Side-chain replacements in an antibody Fv modelled against bacterial endonuclease V

Target, endonuclease V: MLVALDVDYRVQGASAAGVVFRHWTDAAPARTCGAWVAQVEPYEPGAFFRRELPCLLAVLAEVQAPLRTVIVDGYVWLGEGEPGLGAHLHRALGGQVPVVGVAKKPFRAAPAVPVVRGGSQQPLFVTAIGTDTQAAAAQVAAMHGPHRLPTLLKLADRACRDAPTP

Starting Fv, heavy (VH) and light (VL) domains: VH: QVQLVQSGAEVKKPGASVKVSCKVSGYNSILYITHWVRQAPGKGLEWMGGFSLVKNKAIYAQKFQGRVTMTEDTSTDTAYMELSSLRSEDTAVYYCATSPFSTRFSARFRPWGRGTLVTVSS VL: QSALTQPPSASGSPGQSVTISCTGTSSNIGNSKYVSWYQQHPGKAPKLMIYEVSKRPSGVPDRFSGSKSGNTASLTVSGLQAEDEADYYCSSDDSSTKTIVFGTGTKVTVL

The site centers on a largely hydrophobic helical surface of the target, formed by P54, L57, A58, L60, A61, A92 and L93, with acidic E62 alongside and strand and loop residues around it. The heavy chain makes most of the starting contacts. Numbering is sequential along each chain and follows no antibody scheme. All structures and outcomes here are predictions, untested by experiment. Each mutant is built on and compared with the working design, the best one up to that point.

The first mutant combines heavy L31V/F101H/R104Q with light K33V. Heavy L31 rests against target L57, L60, A61 and L93, heavy F101 covers target P54, L57 and A58, and light K33 meets target P166; heavy R104 has no steady partner. The calculation strongly disfavors the set and yields no reliable pose. A shorter side chain at heavy 31 and a more polar ring at heavy 101 may cover the hydrophobic surface poorly, but the four effects cannot be separated.

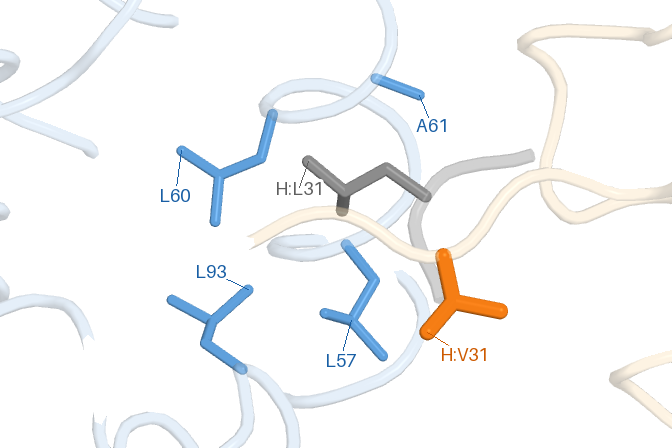
Heavy L31V overlaid on the earlier pose near target L57, L60, A61 and L93, with the old side chain gray, the new one orange and target residues blue. The close-ups each come from a single predicted structure, whose polar contacts are dashed; the description keeps to bonds found in a majority of the models.

Heavy R108K alters the CDR-H3 arginine that forms a salt bridge with target E62. Although the charge is retained, this mutant is strongly disfavored, and its placement becomes uncertain. Pairing with the carboxylate probably depends on arginine's reach or its flat guanidinium group, which can donate several hydrogen bonds.

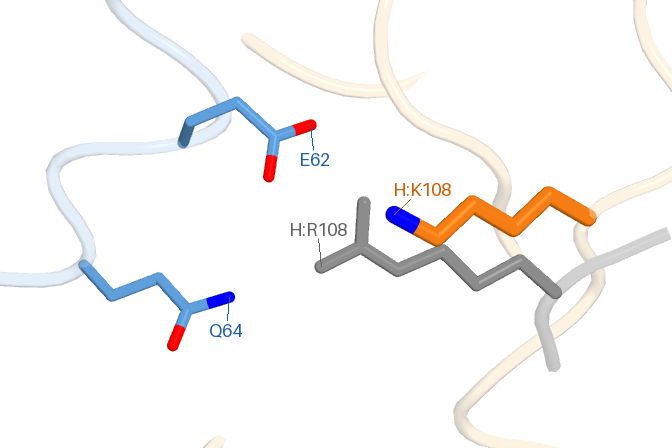
Heavy R108K with target E62 and Q64.

Heavy L31F/P100D/R104I with light K33I again changes the central leucine, the unpaired arginine and the lysine at target P166, and also replaces heavy P100, which lies against target A61. The combination is heavily disfavored, with no dependable model of the complex. Phenylalanine may crowd the helices, and aspartate would bring a negative charge near target E62, though neither is tested alone.

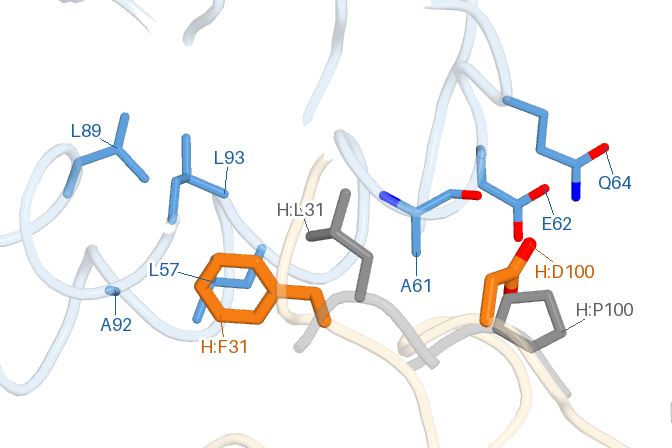
Heavy L31F/P100D overlaid on the earlier pose, with target residues including L57, A61, E62 and L93.

Heavy F101Y/R104E adds a hydroxyl to the ring over target P54, L57 and A58 and reverses the charge at a CDR-H3 position lacking steady contacts. The calculation favors this pair, which becomes the working design. Heavy Y101 keeps target L57 and A58, though not P54 in this model, and heavy E104 grazes target Q39. The aromatic packing is mostly preserved, but the contacts do not show which replacement brings the gain.

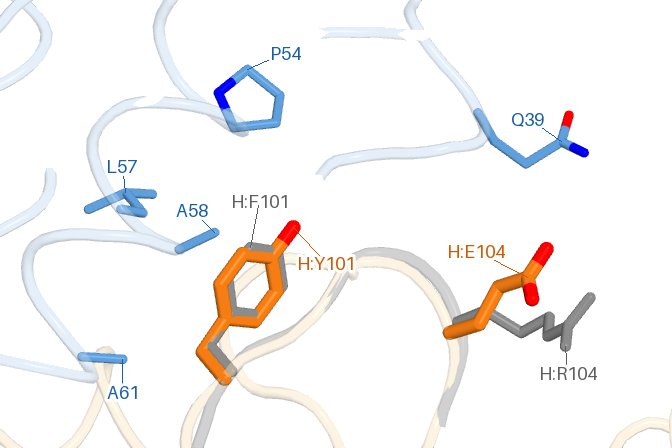
Heavy F101Y/R104E with target Q39, P54, L57, A58 and A61.

Heavy I30V trims a methyl group from a CDR-H1 residue that now touches only target L93. It is favored and carried forward. Valine keeps the same contact, so the reason is not evident; a compact branched side chain may simply fit more easily here.

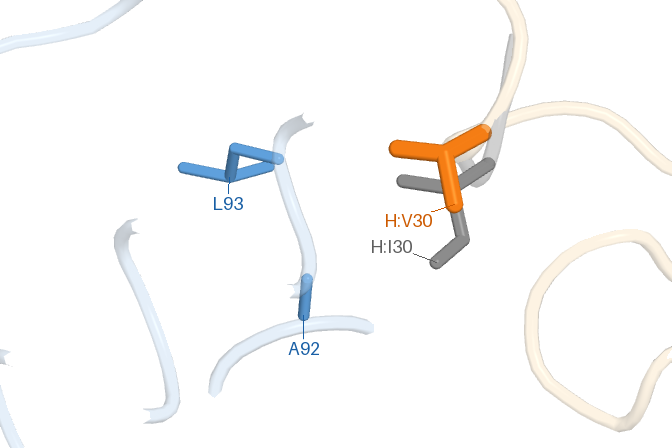
Heavy I30V with target A92 and L93.

In heavy Y27K/L31R/R108G with light K33Y, the replaced residues include heavy Y27, which lies along target Q64, A65 and P66 and hydrogen-bonds to the Q64 backbone. The others are the central leucine, the partner of target E62 and the contact with target P166. This mutant is strongly disfavored and has no well-defined pose. Removing the salt bridge while placing a charge on the hydrophobic surface is a plausible cause.

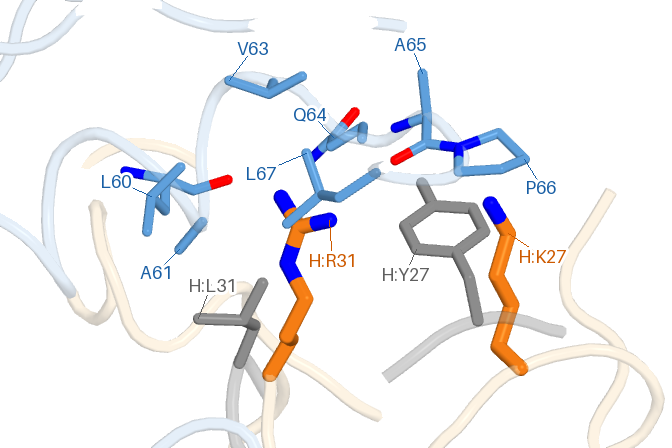
Heavy Y27K/L31R overlaid on the earlier pose, with target L60, A61 and the V63 to L67 segment.

Heavy V30M puts a longer, unbranched side chain in place of the valine on target L93. The calculation disfavors it by a wide margin. Methionine contacts target A92 instead, and heavy Y27 loses its packing with target A65. The extra length probably disturbs the seating of CDR-H1.

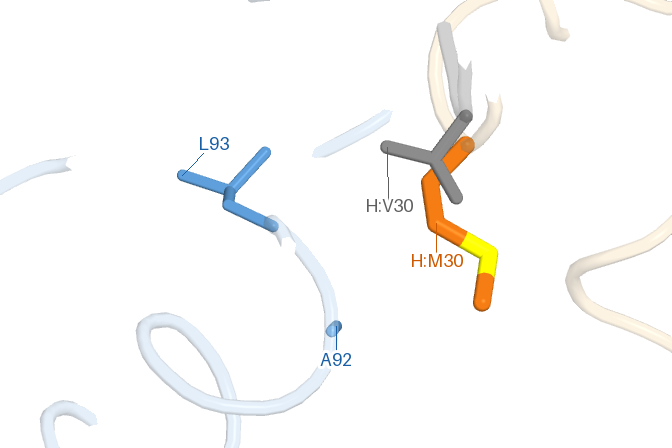
Heavy V30M with target A92 and L93.

Light K33L replaces only the CDR-L1 lysine touching P166, the last residue of the target sequence. It is strongly disfavored, and the Fv can no longer be placed with confidence. So modest a contact hardly explains the size of the loss, although lysine's length or charge may matter near the chain end. This also cautions against blaming only the heavy chain in the earlier mutants that changed light K33.

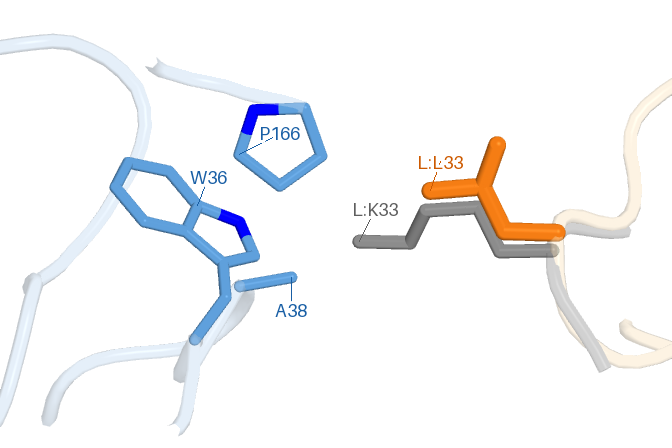
Light K33L overlaid on the earlier pose, with target W36, A38 and P166.

Heavy Y101M exchanges the ring on target L57 and A58 for a flexible hydrophobic chain. The mutant is sharply disfavored and gives no trustworthy pose. Since phenylalanine and tyrosine both support a modelled complex, this patch appears to need a broad, rigid face as well as hydrophobicity.

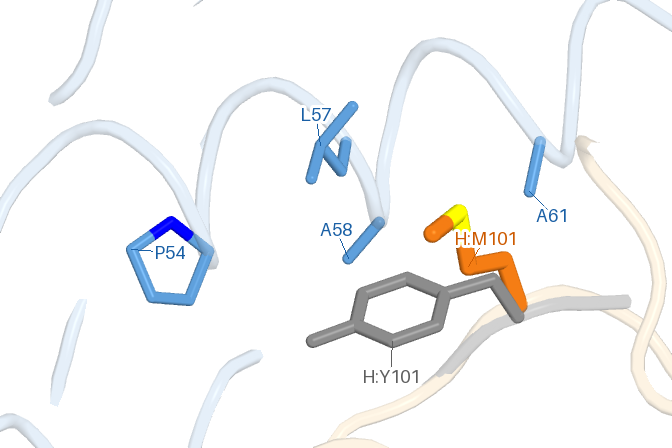
Heavy Y101M overlaid on the earlier pose, with target P54, L57, A58 and A61.

Heavy N28L/S29T/K55D with light D93R changes one contact residue, heavy N28, which hydrogen-bonds to the backbone of target L93, and three without steady contacts. The set is favored by the calculation, and all four replacements enter the working design. Heavy L28 packs against target L93, Q96 and V97, while the other three remain unengaged. Heavy Y27 gains a hydrogen bond to the target L67 backbone and gives up packing on Q64, and light E52 no longer sits close to the like-charged target E62. Wider nonpolar contact and reduced repulsion may both help, but no single replacement can be credited.

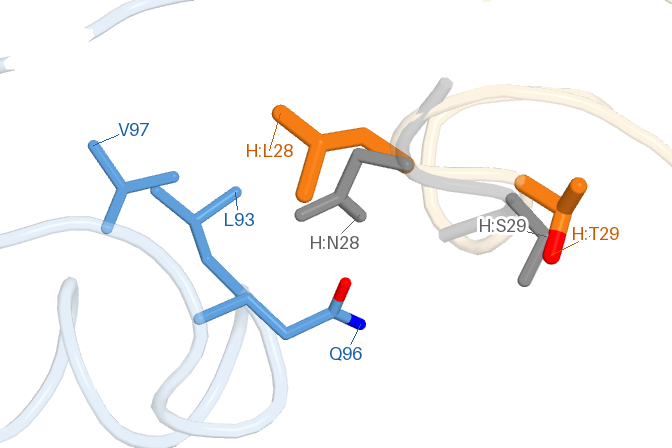
Heavy N28L/S29T with target L93, Q96 and V97.

Heavy E104H replaces a glutamate that only brushes target A38 and Q39. It is disfavored, and glutamate stays. Histidine makes no steady contact, much like the original arginine, so the slight contact or the negative charge of glutamate may be useful.

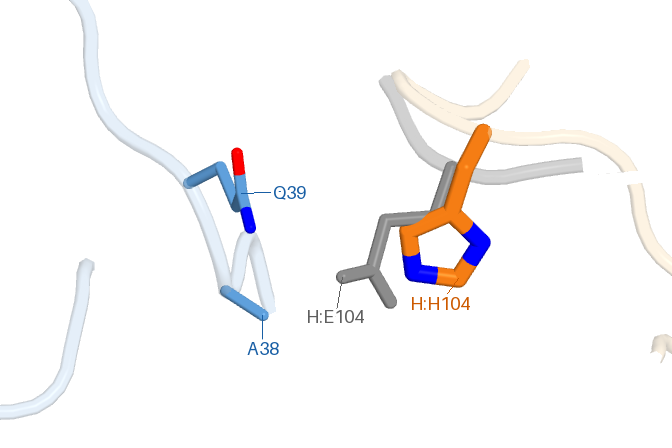
Heavy E104H with target A38 and Q39.

Light K98Q neutralizes a CDR-L3 lysine in marginal contact with target Q39. The calculation is essentially indifferent, and the working design is unchanged. Glutamine has no steady partner, suggesting that the lysine's contact contributes little.

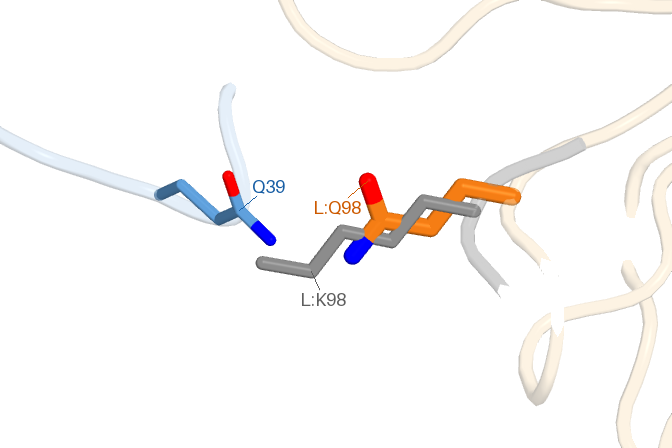
Light K98Q with target Q39.

Heavy L31T/Y32N/E104D with light K33L alters the central leucine, a tyrosine grazing target Q64, the glutamate near target A38 and Q39, and the lysine at target P166. The result is strongly disfavored, without a reliable pose. Light K33L has already proved very costly alone, so little can be concluded about the heavy replacements.

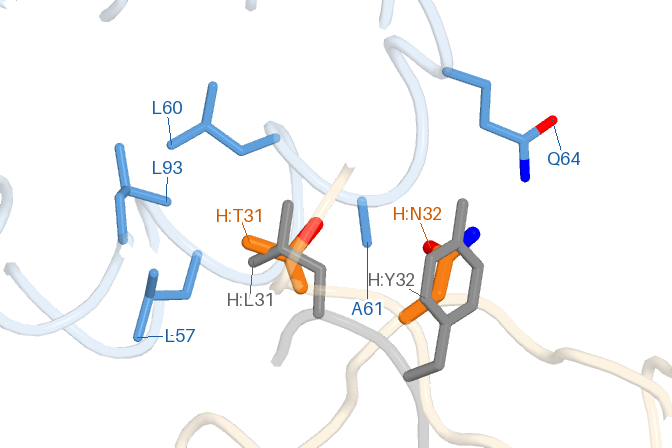
Heavy L31T/Y32N with target L57, L60, A61, Q64 and L93.

Heavy L28M/P100V changes the leucine on target L93, Q96 and V97 and the proline on target A61. This pair is also strongly disfavored. Methionine retains only target L93, and valine merely skims target A61, E62 and Q64. Packing thins at both positions, and losing proline may also loosen CDR-H3, but the share of each replacement is unknown.

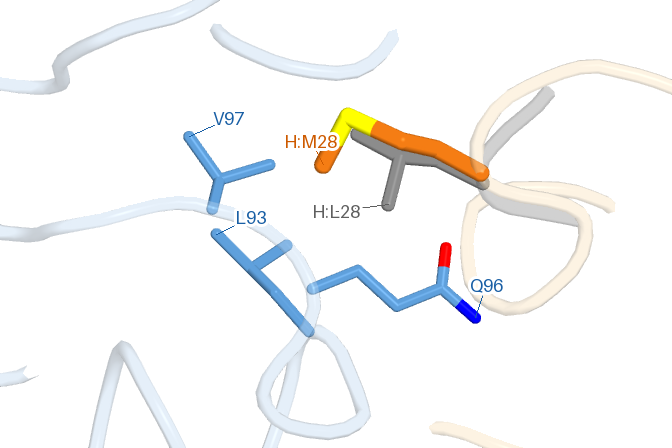
Heavy L28M with target L93, Q96 and V97.

Heavy V30K/V54A/P100A/T103G replaces residues that contact target L93, L57, A61 and V37, respectively. The calculation strongly disfavors the mutant and settles on no convincing pose. Three side chains shrink and a long, charged one arrives beside a target leucine, which together probably erode the hydrophobic fit.

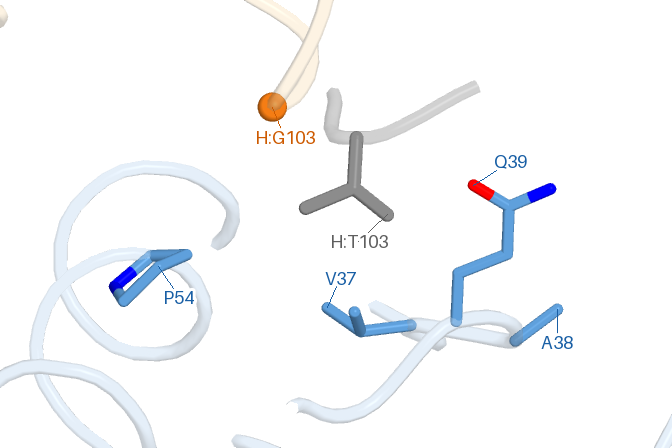
Heavy T103G with target V37, A38, Q39 and P54.

The best design overall carries heavy N28L/S29T/I30V/K55D/F101Y/R104E and light D93R. It is strongly favored over the starting Fv, and its interface is predicted with confidence.

Final Fv: VH: QVQLVQSGAEVKKPGASVKVSCKVSGYLTVLYITHWVRQAPGKGLEWMGGFSLVDNKAIYAQKFQGRVTMTEDTSTDTAYMELSSLRSEDTAVYYCATSPYSTEFSARFRPWGRGTLVTVSS VL: QSALTQPPSASGSPGQSVTISCTGTSSNIGNSKYVSWYQQHPGKAPKLMIYEVSKRPSGVPDRFSGSKSGNTASLTVSGLQAEDEADYYCSSRDSSTKTIVFGTGTKVTVL

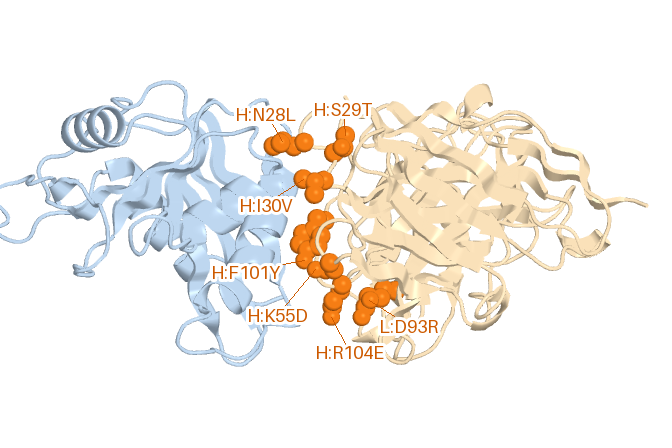
The final complex, with the target pale blue, the Fv pale orange and side chains that differ from the start shown as orange spheres.

For this target, the predictions favor close nonpolar coverage of the helices. Single replacements support a compact valine at heavy 30 on target L93, an aromatic ring at heavy 101 over target P54, L57 and A58, and arginine at heavy 108 against target E62. They also support lysine at light 33 by target P166, and glutamate over histidine at heavy 104.

The rest of the interface is changed only in combination, so its requirements are less certain. The favored design has leucine at heavy 31 between target L57, L60, A61 and L93, leucine at heavy 28 reaching target L93, Q96 and V97, and tyrosine at heavy 27 along target A65 to L67. Heavy V54, P100 and T103 complete the packing on target L57, A61 and V37. The calculation argues against methionine in place of the fitted branched or aromatic side chains, lysine at heavy 108 and leucine at light 33, and more tentatively against adding charge to the hydrophobic center.